A phenylalanine on a loop, next to a proline, marks one end of this site on the minor capsid protein of Enterococcus. Beside it, strands carry aromatic, aliphatic and charged side chains. The binder is a 92-residue minibinder that meets this surface with two helices and their connecting loop. All structures and binding outcomes here are computed predictions, not laboratory measurements.

Target sequence: MLVDSVAITLVGPPDKWGKQTELSTLTLNNVRFDVATTSNSSGRNSNINRTSTLFIYPKYCNVVVDDSWLDAKVVHNGHEYTVQSYETLLHPFNRQVFCYEIGVI

Starting binder: DDDEEDDAEDEREERRRALFLRYMARYMKRIRRILERQDDDRLRPEELEAMLDVLAEILQYFEDNFGPDDDEEYRYIMSIYELVRRRLRRHR

Here is the predicted structure of the unmutated complex.
Amino acid sequence: MLVDSVAITLVGPPDKWGKQTELSTLTLNNVRFDVATTSNSSGRNSNINRTSTLFIYPKYCNVVVDDSWLDAKVVHNGHEYTVQSYETLLHPFNRQVFCYEIGVI
Amino acid sequence: DDDEEDDAEDEREERRRALFLRYMARYMKRIRRILERQDDDRLRPEELEAMLDVLAEILQYFEDNFGPDDDEEYRYIMSIYELVRRRLRRHR
Repeated sequence: MLVDSVAITLVGPPDKWGKQTELSTLTLNNVRFDVATTSNSSGRNSNINRTSTLFIYPKYCNVVVDDSWLDAKVVHNGHEYTVQSYETLLHPFNRQVFCYEIGVI
Repeated sequence: DDDEEDDAEDEREERRRALFLRYMARYMKRIRRILERQDDDRLRPEELEAMLDVLAEILQYFEDNFGPDDDEEYRYIMSIYELVRRRLRRHR
């Protein structure tokens, strides 16, 4: 069993001021949230903006990730992230999704 | 009959193999990226098991369609399979 849970709030398209309306919130269980690792060899390096990754395997968390997830709000352990991108990896011999890799910042 | 049909069939098989190898190189790059982005403790046994199942299917397809030989791509996929298998055993 994957160990993480996240809350995802989808958003509508931005208006002319860039404001987006929150649409719906989903709680996802059995996912893995991989927090970006920073290279702190000499202490505090707060200027590195690395993308964290949310992994979803439909076998264990049955959702469909598509463009409606872009700009969605993701909450993990009280920290808030925004979906910036996603990649879909299919099973090699059929059209079933093996996993989604979701980039958050 | 004559050897021209054998040559045409050999060319089709070589083209099919080349397309498959190109696709597999891209697919294995994605699998490796998933493996490399993670501490040993963060990749769950369930994820490793799912990867082994996919890799086993790829290896079996390779064997069934192209024969078990010294193909460099087959050996690479096998090495990744063994890497994942060793990591799964460490969770036991």

Each mutant is built on the current lead, initially the starting binder, and compared with it. Replacements always refer to the binder.

Q: How is binding affected by E46L+E57H?

A: Very negatively, the prediction says. On the binder's second helix, Glu46 hydrogen-bonds to the backbone of target Met1 and rests against Tyr60, while binder Glu57 hydrogen-bonds to target His91. Both carboxylates go, and the mutant cannot be placed reliably, leaving it unclear which change matters.

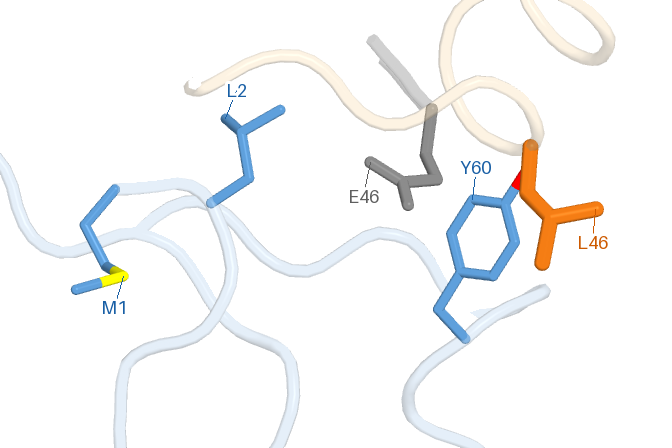
E46L near target Met1, Leu2 and Tyr60, with the old side chain gray, the new one orange and target residues blue. Only one of the repeated predictions is pictured each time, with dashes for its possible hydrogen bonds; some don't hold up in repeat predictions, and the text doesn't count them.

Q: Following L43A+V54L, how does the binder compare with the current lead?

A: It is predicted to bind better, and becomes the lead. On the second helix, Leu54 keeps valine's contacts with target Pro92 and Phe98 and also reaches His91, so the longer hydrophobic side chain plausibly fills this patch better. The binder's loop residue 43, which only grazed target Arg32, now makes no lasting contact, though its replacement may contribute too.

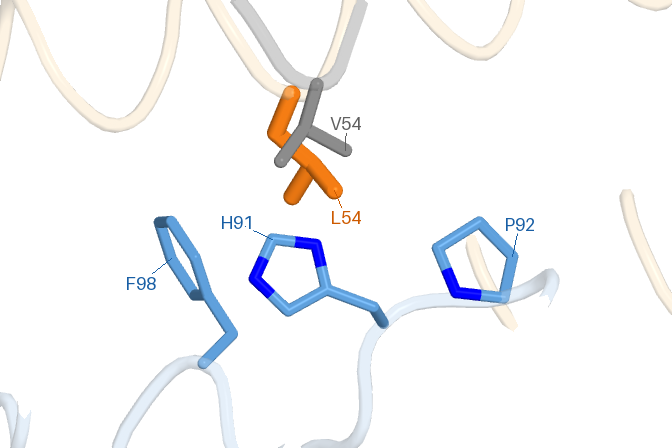
V54L beside target His91, Pro92 and Phe98.

Q: Would Y27E+E46D leave the binder binding any differently?

A: Yes, far more weakly in the model, with no dependable pose. Tyr27, on the binder's first helix, lies against target Leu89 and Pro92 and hydrogen-bonds to the Leu90 backbone. Glutamate probably suits that nonpolar surface poorly, and the shorter Asp46 may fall short of target Met1.

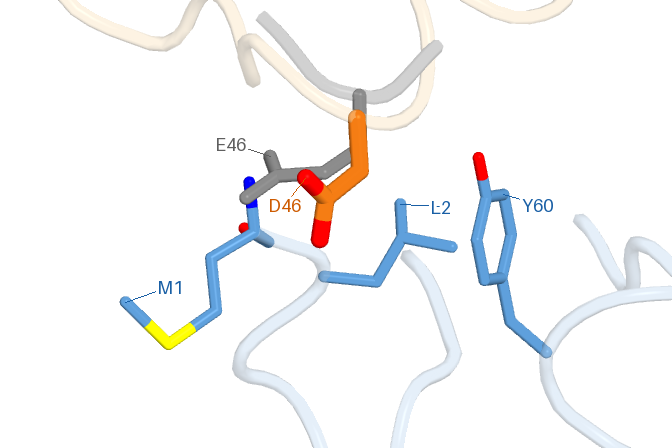
E46D near target Met1, Leu2 and Tyr60.

Q: Does the binder bind better with I31G+M51F?

A: No, it is predicted to be much worse, and its placement is uncertain. Binder Ile31 only brushes target Leu89, but glycine there could destabilize the first helix. On the second helix, Met51 touches target Phe98; whether a rigid phenylalanine fits there cannot be judged from this pair.

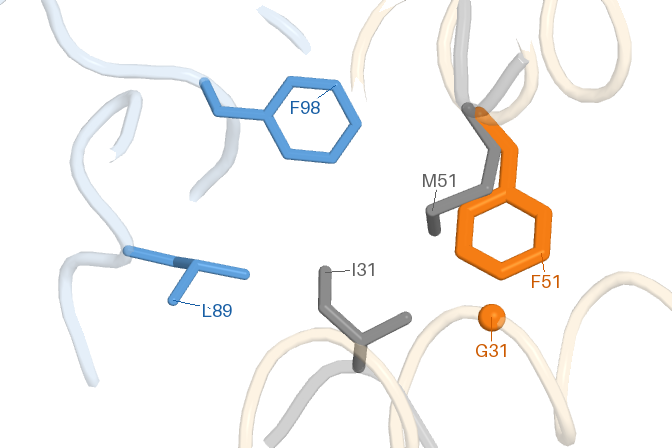
M51F and I31G with target Leu89 and Phe98.

Q: Would the I34V+L54Q mutant bind less well than the current lead?

A: Yes, much less well by prediction, and no convincing complex forms. Valine shortens the binder's first-helix Ile34, which leans on target Glu101. The likelier cost is Gln54, a polar amide where leucine nestled against target Pro92 and Phe98.

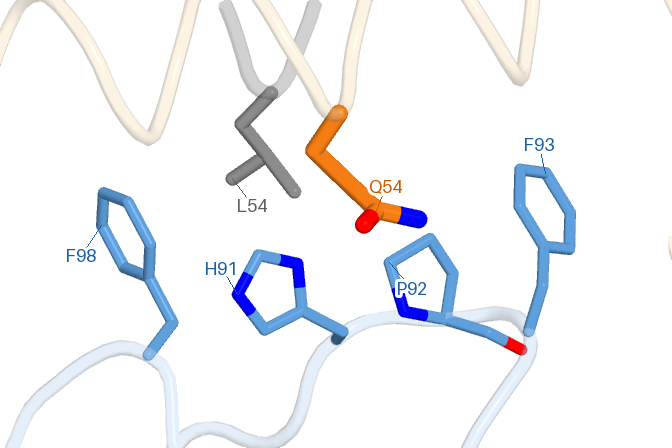
L54Q, laid onto the earlier pose, with target His91, Pro92, Phe93 and Phe98.

Q: What does F20A+R30F do to binding?

A: It lowers predicted binding. On the binder's first helix, Arg30 forms salt bridges with target Glu87 and Glu101. Phenylalanine instead spreads over target Phe55, Tyr57, Leu89 and Phe98, but this packing apparently fails to repay the lost charge pairing. Binder Ala20 also gives up a faint contact with target Phe93.

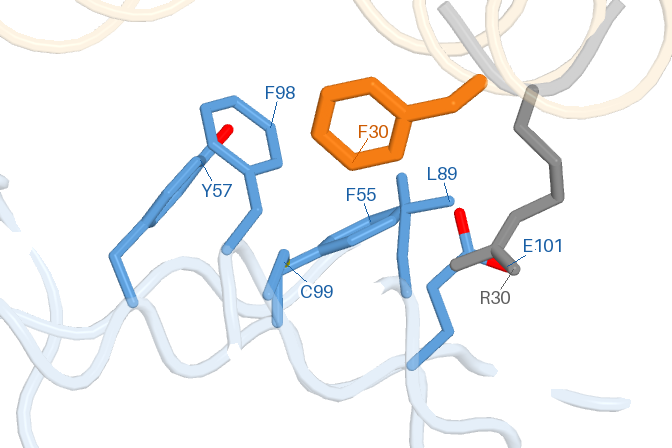
R30F, with the old binder laid onto the new pose, among target Phe55, Tyr57, Leu89, Phe98 and Glu101.

Q: With R33M+E46Y, how does the binder measure up to the current lead?

A: Its computed binding is far worse. The binder's first-helix Arg33 paired with target Glu87 and Glu101, whereas neutral methionine finds no steady partner. Tyr46 makes new hydrogen bonds to target Asp4 and the Val31 backbone, but the pose shifts and binder Arg30 loses target Glu87. Weaker attraction to the acidic patch may outweigh the gains.

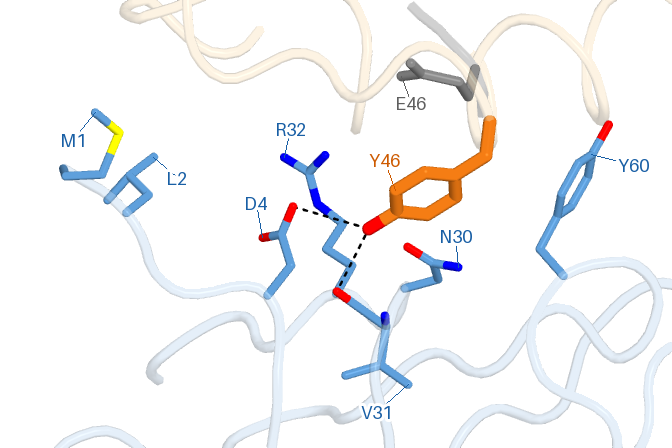
E46Y near target Met1, Asp4, Asn30, Val31 and Tyr60.

Q: Would R44S+E46L make any difference to binding?

A: Yes, it is predicted to be much weaker. In the binder's loop, Ser44 trades arginine's contact with target Val3 for hydrogen bonds to the backbone of Met1 and Leu2. Binder Leu46 still touches target Met1 and Tyr60 but cannot hydrogen-bond through its side chain. Binder Arg42 also ends up near target Arg32, where like charges may repel.

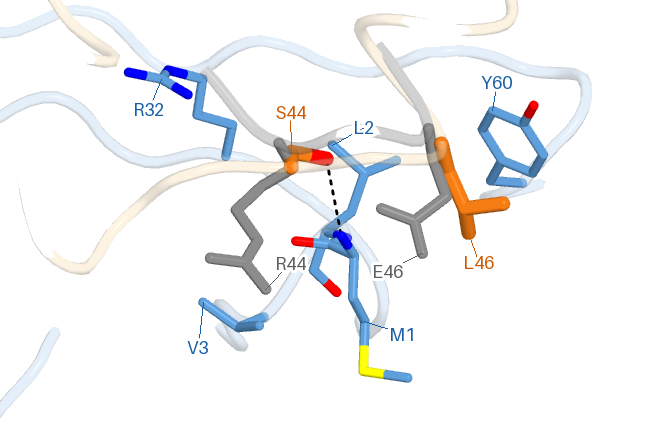
E46L and R44S with target Met1, Leu2, Val3, Arg32 and Tyr60.

Q: Is binding better with R33E+Q38D?

A: No, the model finds it far worse and settles on no trustworthy pose. Binder Glu33 puts a negative charge where arginine paired with target Glu87 and Glu101, so repulsion is likely. In the binder's loop, Asp38 replaces a glutamine that touched target Arg32 and hydrogen-bonded to Tyr57.

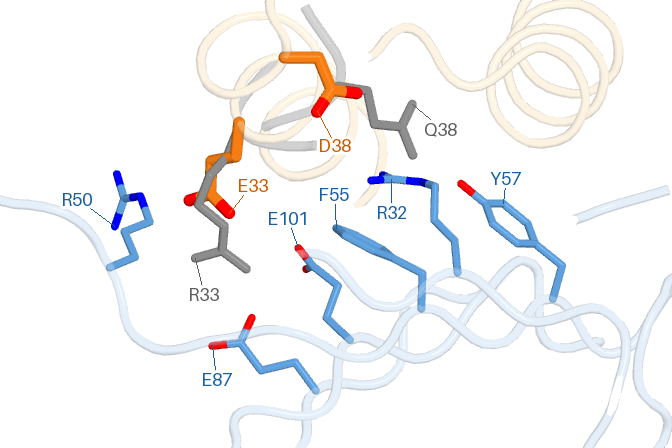
Q38D and R33E, laid onto the earlier pose, with target Arg32, Tyr57, Glu87 and Glu101.

Q: Would the Y27F+R42M mutant bind less well than the current lead?

A: Yes, less well, as modelled. Binder Phe27 still covers target Leu89 and Pro92 but lacks the hydroxyl that bonded to the Leu90 backbone. In the binder's loop, Met42 exchanges a salt bridge with target Asp34 for contact with Met1. Either polar loss could explain the decline.

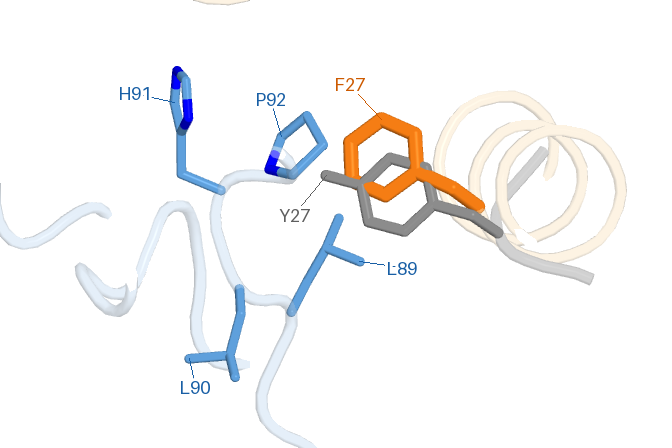
Y27F beside target Leu89, Leu90, His91 and Pro92.

Q: How is binding affected by M24E+M51I?

A: Predicted binding falls sharply, and the binder has no reliable position. Its first-helix Met24 has no steady target contact, so contacts cannot explain an effect there, although a charge might disturb packing between the helices. Branched Ile51 may also meet target Phe98 less readily than methionine.

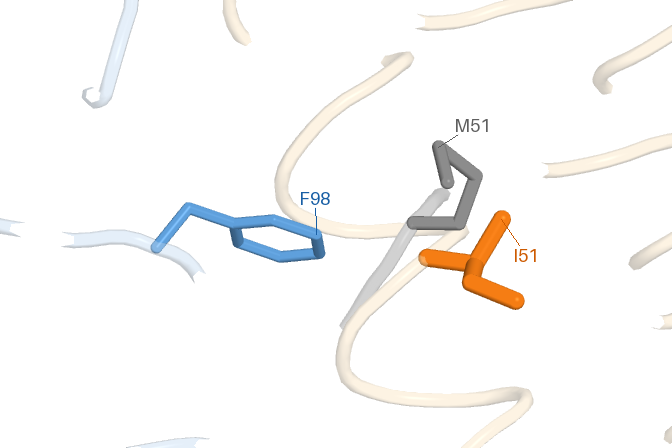
M51I next to target Phe98.

Q: Following Y23M+L54K, how does the binder compare with the current lead?

A: It is expected to bind far worse, with no credible pose. The binder's first helix loses the Tyr23 ring that rests on target Pro92. Binder Lys54 brings a charge to the patch around target Pro92 and Phe98, probably a poor match, as with glutamine.

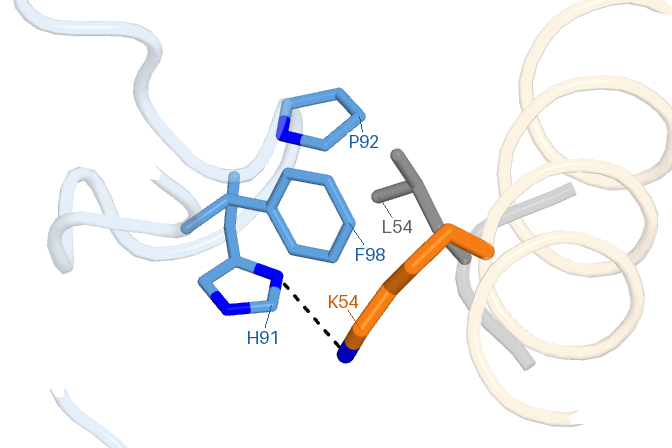
L54K with target His91, Pro92 and Phe98.

Q: Would M24H+R42K leave the binder binding any differently?

A: Yes, far more weakly by prediction, and its placement is doubtful. Binder Lys42 keeps the charge with which arginine paired with target Asp34, and binder Met24 had no lasting target contact. The contacts do not explain so large a drop, though position 24 may support the binder's fold.

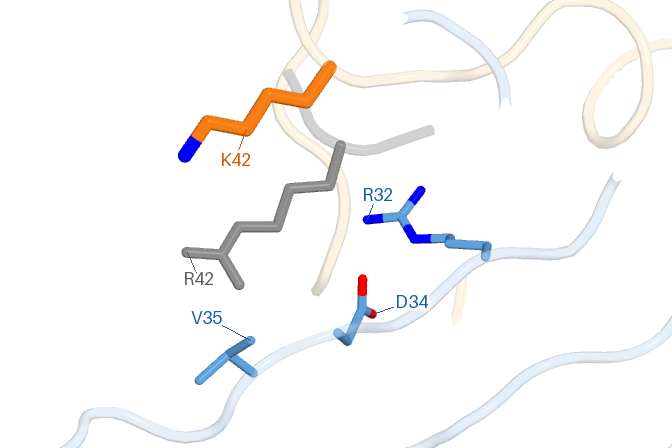
R42K near target Arg32, Asp34 and Val35.

Q: Does the binder bind better with L19R+M51W?

A: Yes, predicted binding improves, and this mutant becomes the lead. Binder Met51 touched only target Phe98; tryptophan also reaches Leu89 and Tyr57, and hydrogen-bonds to the latter. Its broad ring with an NH donor seems to suit this aromatic surface. The binder's first-helix position 19 makes no steady contact before or after, but an indirect contribution remains possible.

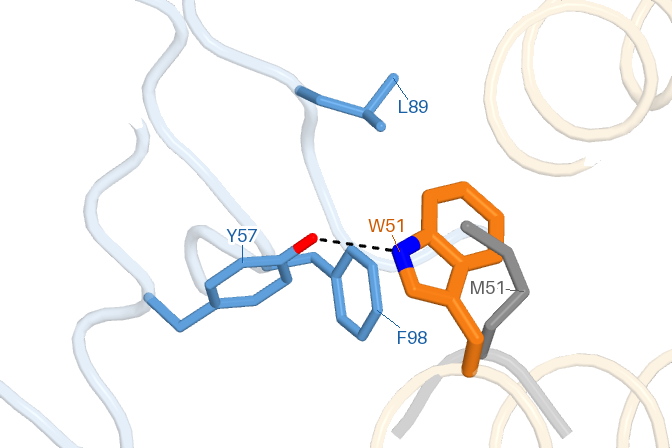
M51W among target Tyr57, Leu89 and Phe98.

Q: Would the R30H+R44S mutant bind less well than the current lead?

A: Yes, far less well in the prediction. Binder His30 hydrogen-bonds to target Glu101, but this shorter, mostly neutral side chain loses the salt bridges to Glu87 and Glu101, a likely cost. Binder Ser44 touches target Met1 and Leu2 rather than Leu2 and Val3, and may share the blame.

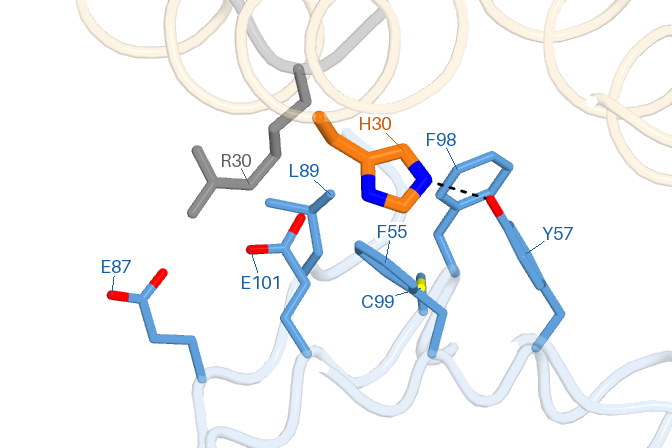
R30H with target Phe55, Glu87, Leu89 and Glu101.

Q: What does E49L+W51L do to binding?

A: Very little, by prediction, so the lead stays. Binder Leu51 keeps only target Phe98, and second-helix Leu49 loses glutamate's glancing contact with target Tyr60. Binder Arg33 gains salt bridges to target Glu87 and Glu101, perhaps compensating. Tryptophan's hydrogen bond therefore looks dispensable in this combination.

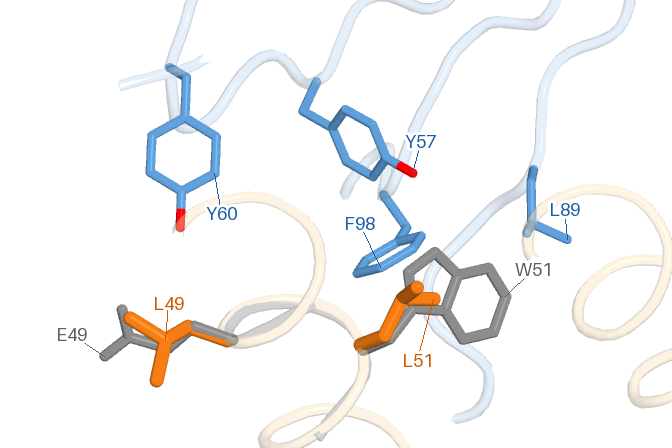
W51L and E49L with target Tyr57, Tyr60, Leu89 and Phe98.

Q: With W51M+L54S, how does the binder measure up to the current lead?

A: Its modelled binding is far worse, with no secure pose. Binder Met51 worked in earlier leads, so suspicion falls mainly on Ser54, probably too small and polar to cover target Pro92 and Phe98.

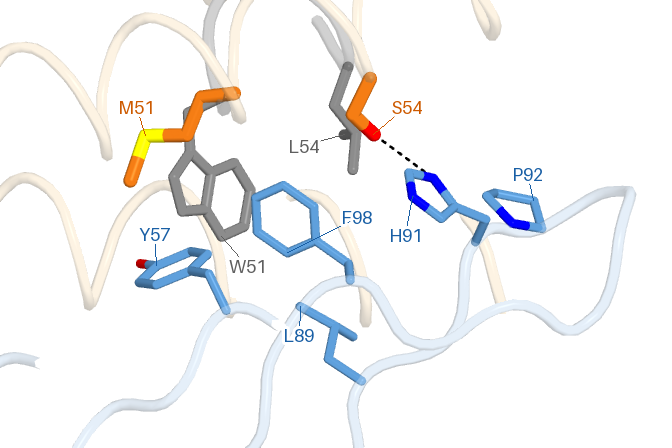
W51M and L54S with target Tyr57, Leu89, Pro92 and Phe98.

Q: Would E46I+E49I make any difference to binding?

A: Yes, it is predicted to be stronger, making this the lead. Binder Ile46 gives up target Met1 and sits against Asn30 and Tyr60, while Ile49, like glutamate, only skims Tyr60. Binder Ala50 gains target Tyr57 and Tyr60, suggesting that the less charged helix seats more snugly. Leu46 fared badly with other partners, so hydrophobicity at 46 alone may not be enough.

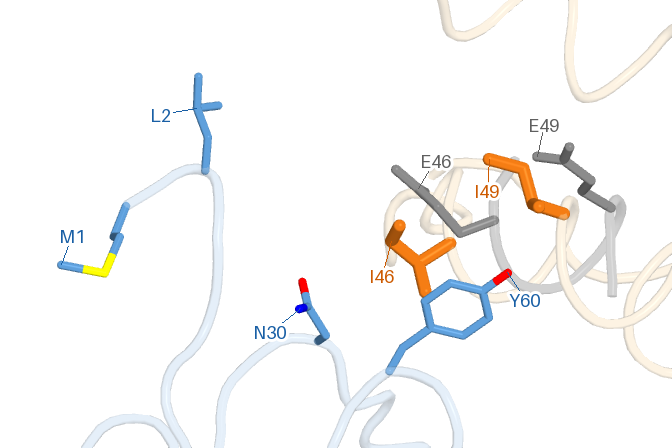
E46I and E49I with target Met1, Leu2, Asn30 and Tyr60.

Q: Is binding better with R30W+I34E?

A: No, it is computed to be worse. Binder Trp30 keeps contact with target Leu89 but forfeits the salt bridges to Glu87 and Glu101. Binder Glu34, replacing a lightly engaged isoleucine, sits near target Glu101 and probably repels it. The pose shifts, and binder Tyr23 leaves target Pro92.

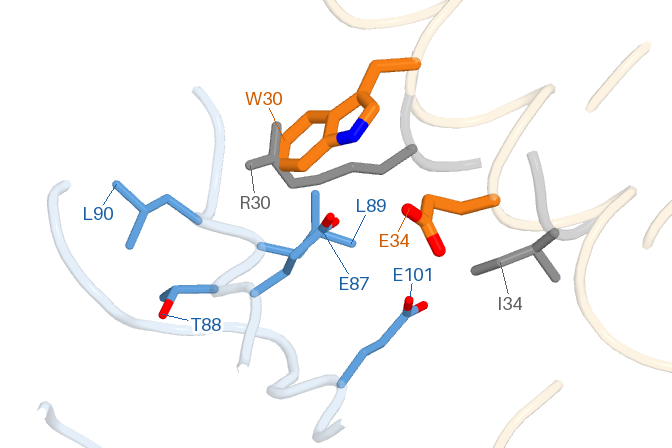
R30W and I34E, with the old binder laid onto the new pose, near target Glu87, Leu89 and Glu101.

The best design overall carries L19R+L43A+V54L+M51W+E46I+E49I. It is predicted to bind far better than the starting binder, with a confidently modelled interface.

Final binder: DDDEEDDAEDEREERRRARFLRYMARYMKRIRRILERQDDDRARPIELIAWLDLLAEILQYFEDNFGPDDDEEYRYIMSIYELVRRRLRRHR

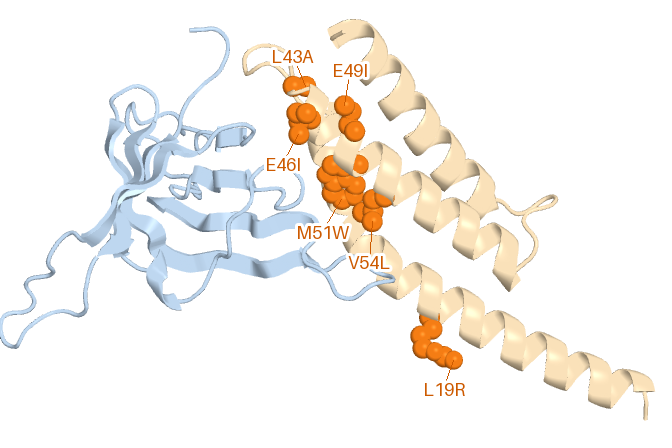
The final complex, with the target pale blue, the binder pale orange and side chains that differ from the start as orange spheres.

The predictions favor a hydrophobic center, though paired replacements leave individual credit uncertain. Binder Leu54 covers target His91, Pro92 and Phe98, with a large nonpolar neighbor at 51, either tryptophan or, in one combination, leucine. Binder Tyr27 supplies a ring for target Leu89 and Pro92 and a hydroxyl for the Leu90 backbone. Binder Tyr23 and Met24 also meet target Pro92, while binder Phe20, Glu57, Ile58 and Tyr61 surround target Phe93.

At the edges, they favor complementary charges: binder Arg30 against target Glu87 and Glu101, binder Glu47 against target Arg32, and binder Asp53 against target Lys59. Near target Tyr60, they favor the binder's isoleucine pair at 46 and 49. They argue against polar or charged side chains at binder positions 24 and 54, acids at 33 or 34 near the target's glutamates, and trading the binder's interface arginines, especially Arg30, for extra packing.